Interviewer: The target is a pyridoxamine 5'-phosphate oxidase family protein from Actinomycetota.

Its sequence is: MIDADMRLIVEAAKLTFVATVRPDGSPSLSPKASARVYDDEHIAFMNIASPGTIENLTADPRIEMNTVDIFRRRGYRFTGTAAIHDRESPVYQWLHSWLLDLNGPGYPAHEAVLVHVDRVQPIMSPAYAFGGGDETALVAEWSKKYQAGQSEMEKM

The starting minibinder is: GYNERAEEVAEILEVVIAKLQAILFKARSNPDHTKPRKQLDKVVGDYNVMGLRKEVEELAKHVPPELKEKIEDLINFAEEAVIAIRSLFRS

The predicted pose of the binder on its target:
């Protein structure tokens, strides 16, 4: 079951990393920026330019997804099975309309992937166990740390 | 040939990805998105990212498996970064 906090984290993290199994049994990892909670048992993402992910899931539907908020220093690992949906499906249409709002008309989207979530495991910074778990303080601290990195990147 | 062009496209995409990562980091760290919006539009336009995606789709049909995976991974990463950045602008 996907609760309100899991929905918050999926939306806030902006990137979800999906793990799939290649035909030779090796792991494949791909970032997905379109991951959204569809209902309390499902997360969906769109295939924009990742035909390898679709090939892997077609042969082996097992999938694991990490969604981590690097400011809150916490997130979730979602484990489940994937189904590929075409443009006629409600999940494709729901996700595609969101992408069109972001990107404008004519943005290609090949398939929607609907993940039935079987298991959810929290990912937590040790600070939540030892330091009293003050999320507001962690966000402030890491915002400051990443600001220093941002100053360096502005020289690019 | 196809292989030579695919290697050129890979090099272009590596530059694009580096620029997109810088924009994504800036946008995640600062709620003022005025500068990141302009930077994103410039990168997408200057490098013709939409055209590169179409070119990768065609090149992938004609190149060896290792090169195919390389250019597909690069364009996927670039496209996902663009979506992530735009999603932050709407947050």
């Amino acid at each position: 079951m996907i609760d309100a906090d899991m929905r918050l984290i999926v939306e806030a993290a902006k990137l979800t990393f999906v793990a799939t199994v290649r035909p030779d049994g090796s792991p494949s990892l791909s970032p997905k920026a379109s991951a959204r909670v569809y209902d309390d048992e499902h997360i969906a993402f769109m295939n924009i330019a990742s035909p390898g992910t679709i090939e892997n899931l077609t042969a082996d539907p097992r999938i694991e997804m990490n969604t981590v908020d690097i400011f809150r220093r916490r997130g979730y690992r979602f484990t489940g099975t994937a189904a590929i949906h075409d443009r006629e499906s409600p999940v494709y249409q729901w996700l595609h309309s969101w992408l069109l709002d972001l990107n404008g008309p004519g943005y290609p989207a090949h398939e929607a992937v609907l993940v039935h979530v079987d298991r959810v495991q929290p990912i937590m910074s040790p600070a939540y166990a030892f330091g009293g778990g003050d999320e507001t303080a962690l966000v402030a601290e890491w915002s400051k740390k990443y600001q220093a990195g941002q100053s360096e990147m502005e020289k690019m | 040939g196809y292989n030579e062009r695919a290697e050129e496209v890979a090099e272009i995409l590596e530059v694009v990805i580096a620029k997109l990562q810088a924009i994504l980091f800036k946008a995640r760290s600062n709620p003022d998105h005025t500068k990141p919006r302009k930077q994103l539009d410039k990168v997408v336009g200057d490098y013709n990212v939409m055209g590169l995606r179409k070119e990768v789709e065609e090149l992938a049909k004609h190149v060896p498996p290792e090169l195919k995976e390389k250019i597909e991974d690069l364009i996927n990463f670039a496209e996902e970064a663009v979506i992530a950045i735009r999603s932050l602008f709407r947050s």

Designer: Every structure and binding outcome here is predicted, not measured.

Interviewer: The first step pairs Phe25Leu with Glu80Gln. In binder helix 1, Phe25 rests on target Gln150 and Met153. In helix 4, Glu80 lies against target Pro31 and Lys32 and hydrogen-bonds to the Ala33 backbone. Is this version a better binder?

Designer: No, it is predicted to be poorer, so the starting design remains the incumbent. No reliable bound arrangement emerges, and this step alone cannot separate the edits.

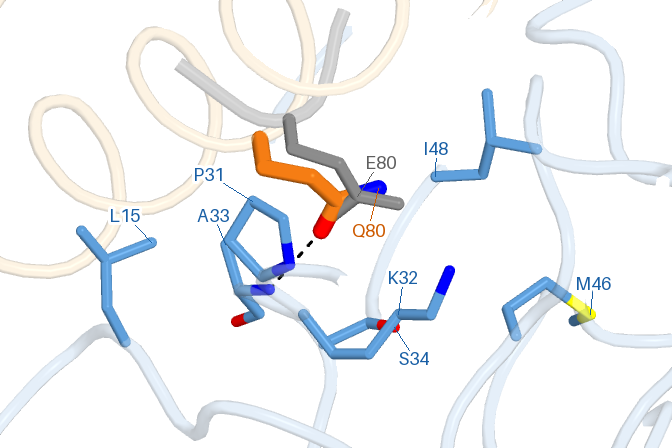
Glu80Gln near target Pro31, Lys32 and Ala33, with the old side chain gray, the new one orange and target residues blue. Here and below, any dashes link polar atoms that lie close in one sampled model; the discussion ignores those that don't recur across predictions.

Interviewer: Now Phe25Leu comes with Ser29Leu. Ser29, also in helix 1, only grazes target Phe71, Tyr146, Gln147 and Gln150. Might this variant bind more poorly?

Designer: No, it is expected to bind far better, and becomes the incumbent. Leu25 meets target Tyr146 and Gln150, while Leu29 nestles against Phe71, Ser143, Tyr146 and Gln147. Leucine plausibly fills a partly aromatic patch that serine leaves open, though neither edit is tested alone.

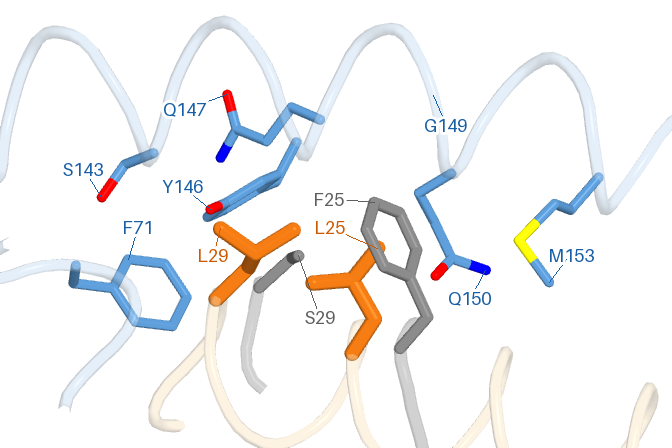
Ser29Leu and Phe25Leu beside target Phe71, Tyr146, Gln147 and Gln150.

Interviewer: Next are Arg28Leu, Ile83Trp and Arg86His. In helix 1, Arg28 hydrogen-bonds to the target backbone at Ala12 and Ala13 and touches Phe71. In helix 4, Ile83 sits among target Ala33, Ile48, Trp98, Leu99 and Tyr107, while Arg86 touches target Leu102 and hydrogen-bonds to Asn103. Is it true that these edits impair recognition?

Designer: True, predicted recognition is severely impaired, and the binder cannot be placed with confidence. Tryptophan may overfill the pocket, but losing either arginine's hydrogen bonding could also matter.

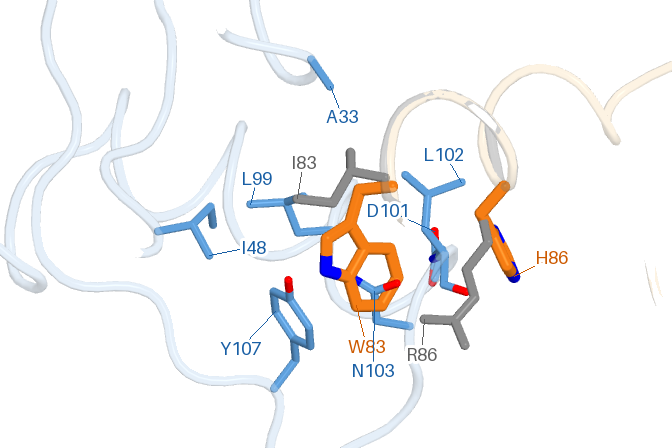
Ile83Trp and Arg86His laid onto the incumbent's pose, near target Ile48, Leu99 and Asn103.

Interviewer: What's the verdict on Glu80Gln alone, where the glutamate meets target Pro31, Lys32 and Ala33?

Designer: Unfavorable: much weaker predicted binding. Glutamine keeps those contacts, but binder Glu79 loses its hydrogen bond to target Tyr107, and binder Ile83 parts from target Ile48. The negative charge may be what counts, perhaps because target Lys32 is close.

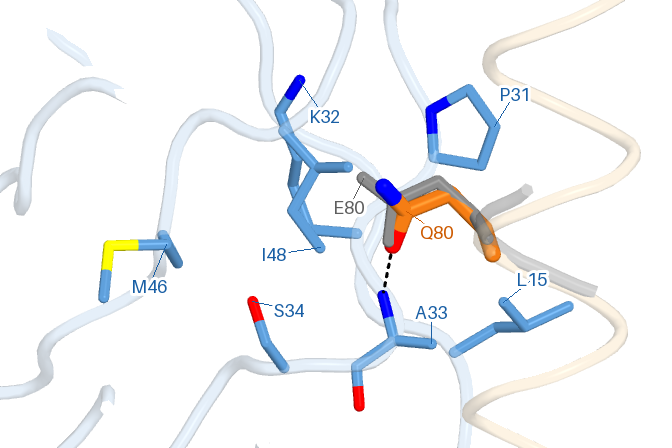
Glu80Gln among target Pro31, Lys32, Ala33 and Ile48.

Interviewer: Arg53, in binder helix 3, touches target Pro108 and hydrogen-bonds to His110. Glu69, in helix 4, forms a salt bridge with target Arg22. Tell me if Arg53Lys with Glu69Asp compromises binding.

Designer: No, modelled binding is intact, and the incumbent stays. Lys53 merely brushes target Pro108, and Asp69 makes no lasting contact, so the original polar links seem to add little.

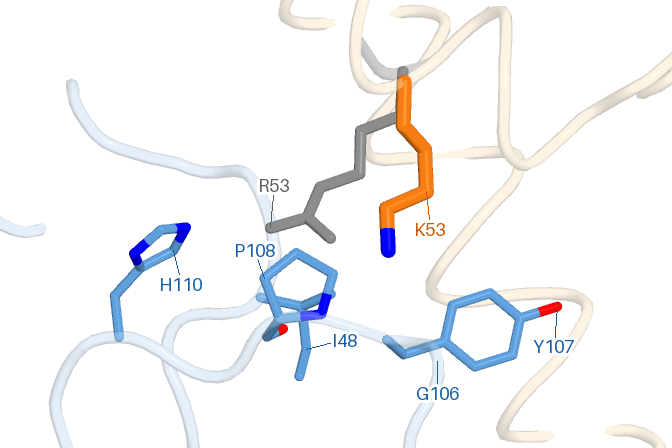
Arg53Lys near target Pro108 and His110.

Interviewer: Does Glu69Asp alone, shortening the partner of target Arg22, make a better binder?

Designer: No, it is predicted to be on par with the incumbent. The salt bridge disappears again. Such pairs often contribute little when water competes for both charges, which may apply here.

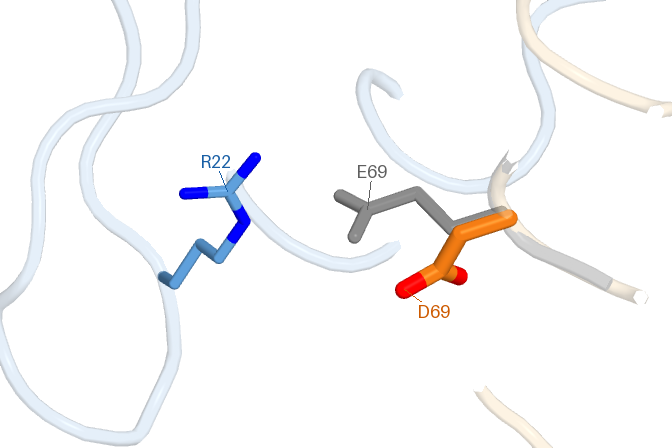
Glu69Asp beside target Arg22.

Interviewer: Now take Ala22Ser, Leu25Tyr and Glu80Phe. The backbone of Ala22, in helix 1, hydrogen-bonds to target Gln150. Leu25 touches target Tyr146 and Gln150, and Glu80 holds the target's Pro31 to Ala33 stretch. Should we expect poorer binding?

Designer: Yes, far poorer binding is expected, with no dependable docking to inspect. Replacing glutamate with a bulky ring that lacks its charge and hydrogen bonding is a likely cause, though tyrosine may contribute.

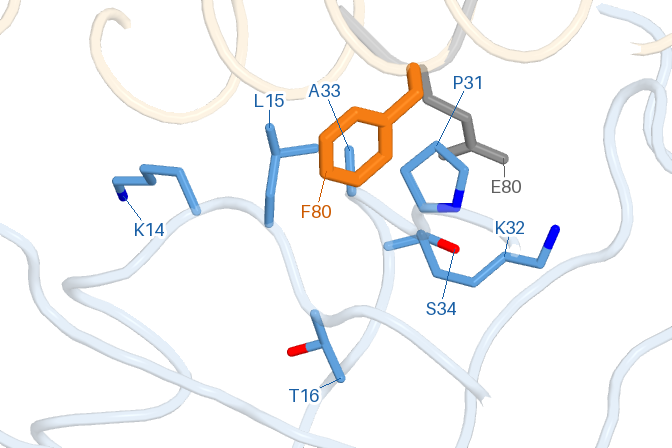
Glu80Phe laid onto the incumbent's pose, near target Leu15, Pro31, Lys32 and Ala33.

Interviewer: Gln21, in helix 1, has no persistent target contact, while Leu29 lies on target Phe71, Ser143, Tyr146 and Gln147. Gln21Asn with Leu29Lys would impair recognition: true?

Designer: True, and heavily so in the prediction. Asn21 still has no steady partner, and Lys29 retains only target Gln147. A charged side chain probably suits this aromatic patch poorly.

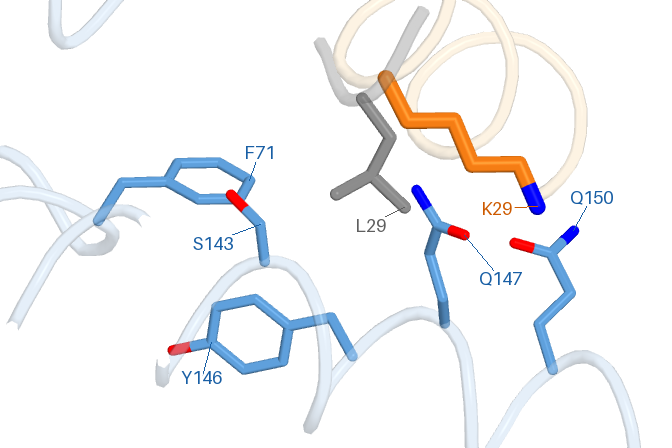
Leu29Lys facing target Phe71, Tyr146 and Gln147.

Interviewer: Arg28 bonds to the backbone of target Ala12 and Ala13 and leans on Phe71. What's the verdict on Arg28Tyr?

Designer: Indifferent: no real change in computed binding, so arginine stays. Tyrosine keeps the bond to target Ala13 and lies against Lys14 and Phe71. That suggests a large hydrogen-bond donor can serve without a positive charge.

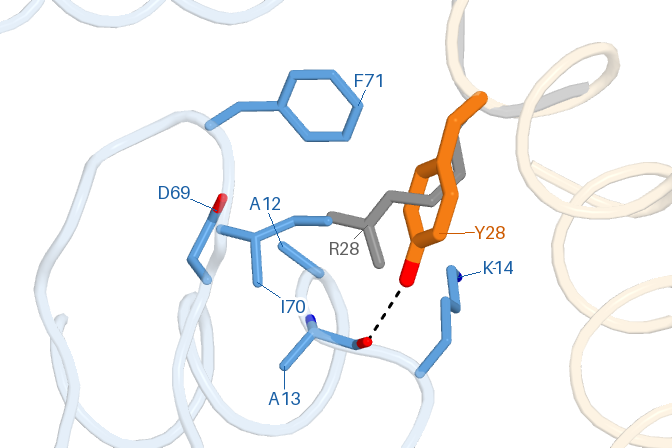
Arg28Tyr near target Ala13, Lys14 and Phe71.

Interviewer: Glu79, in helix 4, touches target Ile48 and hydrogen-bonds to Tyr107. Tell me if Glu79Leu compromises binding.

Designer: It doesn't; it greatly strengthens predicted binding and joins the incumbent. Leucine contacts both target Ile48 and Tyr107, and its backbone hydrogen-bonds to that tyrosine. Binder Met50 now reaches the same tyrosine. This greasy surface probably prefers a hydrocarbon to a carboxylate, which is costly to strip of water.

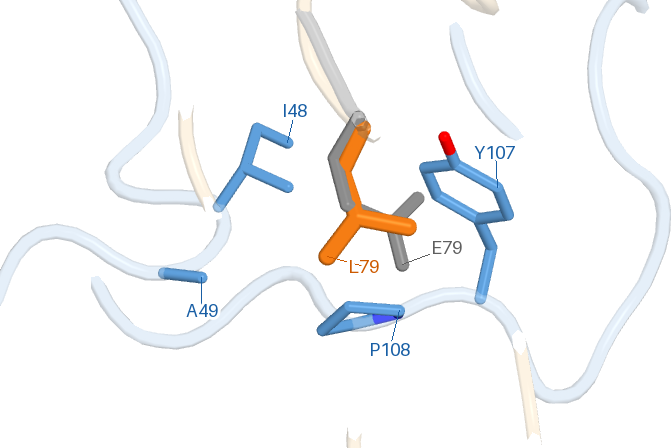
Glu79Leu against target Ile48 and Tyr107.

Interviewer: Leu29His with Leu79Lys replaces the leucine on the target's Phe71 and Tyr146 patch and the one on its Ile48 and Tyr107 patch. Is that a better binder?

Designer: No, it is predicted to be much poorer. His29 loses target Tyr146, while Lys79 leaves target Ile48 and only skims Tyr107. A new salt bridge from binder Arg28 to target Asp69 doesn't compensate. Both sites appear to prefer nonpolar side chains, though their shares of the loss are unknown.

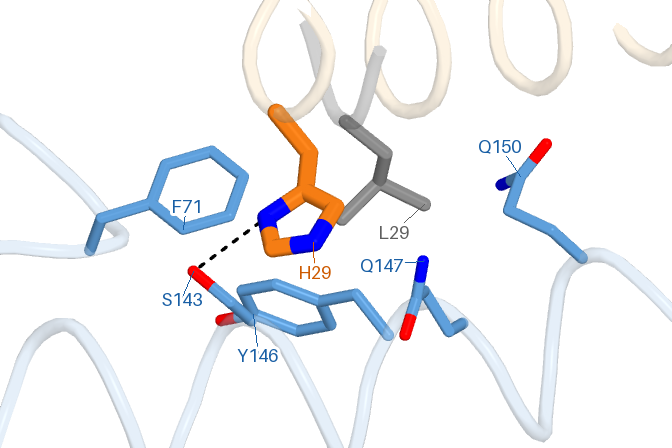
Leu29His beside target Phe71, Ser143, Tyr146 and Gln147.

Interviewer: Next come Arg28Met, Glu72Gly and Val82Ser. Arg28 has its bonds to the target backbone and its contact with Phe71. In helix 4, Glu72 grazes target Ala49 and Pro51, and Val82 rests on target Tyr107. Might binding be poorer?

Designer: Yes, poorer binding is expected. Met28 keeps only target Phe71, while Gly72 and Ser82 scarcely reach the target. Lost hydrogen bonds, thinner packing and glycine's tendency to loosen helices could each contribute.

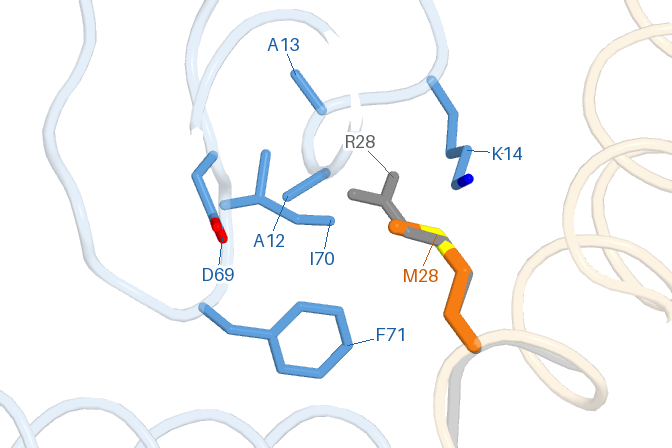
Arg28Met near target Ala12, Ala13 and Phe71.

Interviewer: Binder Arg53 now touches just target Pro108, Glu72 makes its faint contacts, and Leu88, in helix 4, meets target Lys14. Would it be true that Arg53Tyr, Glu72Phe and Leu88Val together impair recognition?

Designer: Not true; predicted recognition improves, and all three enter the incumbent. Tyr53 lies on target Ala49 and Pro108 and hydrogen-bonds to His110. Phe72 covers target Pro51, and Val88 keeps target Lys14, which gains hydrogen bonds from binder Ser87 and Ser91. Aromatic rings often sit well on prolines, a plausible explanation, but no edit is isolated.

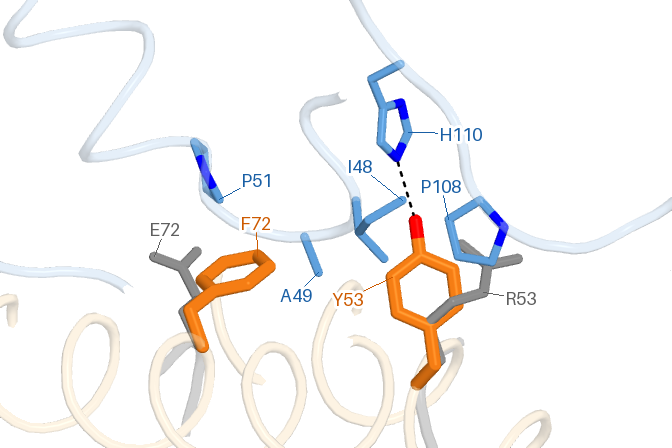
Arg53Tyr and Glu72Phe with target Ala49, Pro51, Pro108 and His110.

Interviewer: Ala22 has its backbone bond to target Gln150. Asn76, in helix 4, hydrogen-bonds to target Ser50 and the backbone of Pro31 and Ala49. What's the verdict on Ala22Thr with Asn76Phe?

Designer: Unfavorable: far weaker modelled binding. Phe76 touches target Ala49 and Ser50 without any of those bonds, and Thr22 only brushes target Gln150 and Met153. Losing asparagine's polar network seems the likelier cause, although threonine may add to it.

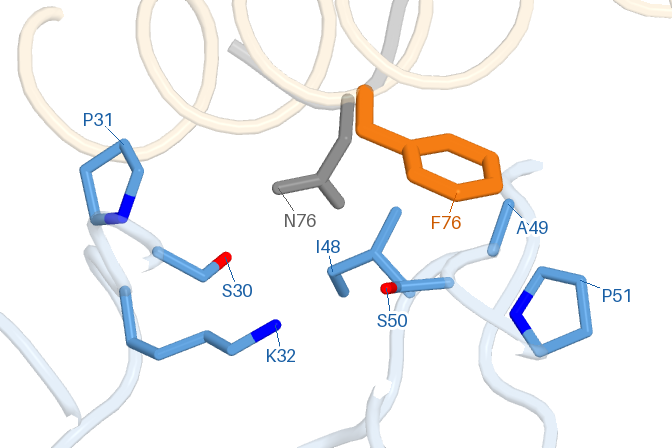
Asn76Phe among target Pro31, Ala49 and Ser50.

Interviewer: Tell me if Ala22Ser alone, at that same contact with target Gln150, compromises binding.

Designer: No, predicted binding holds level, and alanine stays. Serine loses the backbone bond and hardly meets target Gln150, so that bond looks dispensable.

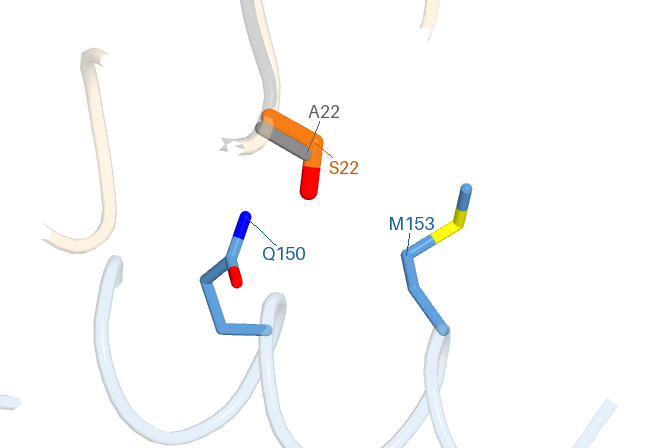
Ala22Ser near target Gln150 and Met153.

Interviewer: Glu69Tyr replaces the salt-bridge partner of target Arg22. Is this version better than the incumbent?

Designer: No, they are computed to be on par. Tyrosine instead contacts target Gly52 and Glu55, hydrogen-bonding to the latter. As with aspartate, this position seems to matter little.

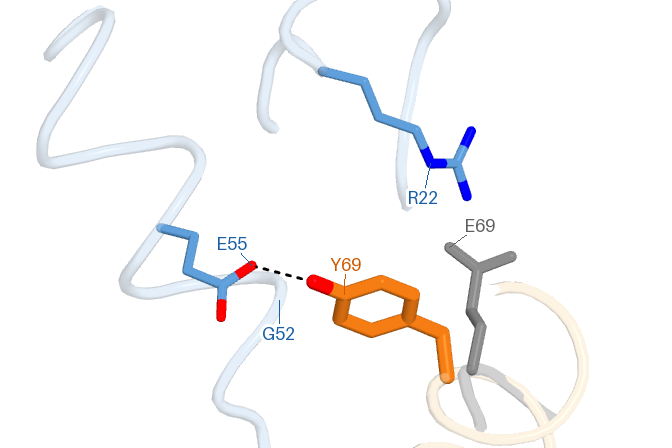
Edit Glu69Tyr with target Arg22, Gly52 and Glu55.

Interviewer: Which design ranks best overall?

Designer: The incumbent carrying Phe25Leu, Ser29Leu, Arg53Tyr, Glu72Phe, Glu79Leu and Leu88Val. It is predicted to bind far better than the start, with a confidently modelled interface.

Its sequence is: GYNERAEEVAEILEVVIAKLQAILLKARLNPDHTKPRKQLDKVVGDYNVMGLYKEVEELAKHVPPELKEKIFDLINFALEAVIAIRSVFRS

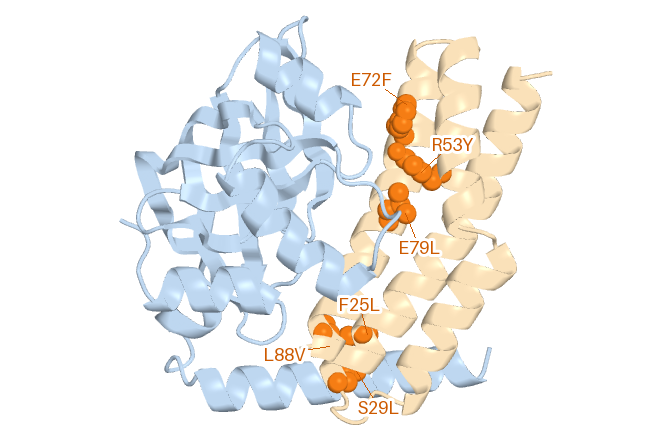
The whole final complex, with the target pale blue, the binder pale orange and side chains that differ from the start as orange spheres.

Interviewer: What does this target want from a binder?

Designer: The predictions favor nonpolar packing around a few polar anchors, mainly on binder helices 1 and 4. The clearest evidence is for neighbors with opposite needs: leucine at 79 against target Ile48 and Tyr107, and glutamate at 80 beside target Lys32 and Ala33.

Combined edits also support leucines at binder positions 25 and 29 around target Tyr146, aromatic rings at 53 and 72 against target prolines, and keeping binder Asn76, Val82, Ile83 and Arg86. Position 28 accepts arginine or tyrosine, both reaching the target backbone. Position 69 is tolerant, and 22 takes alanine or serine.

The predictions disfavor removing the charge at 80 or placing one at 79. Less certainly, since those edits come in groups, they argue against polar side chains at 29, purely nonpolar ones at 28, and bulky rings at 76 or 83.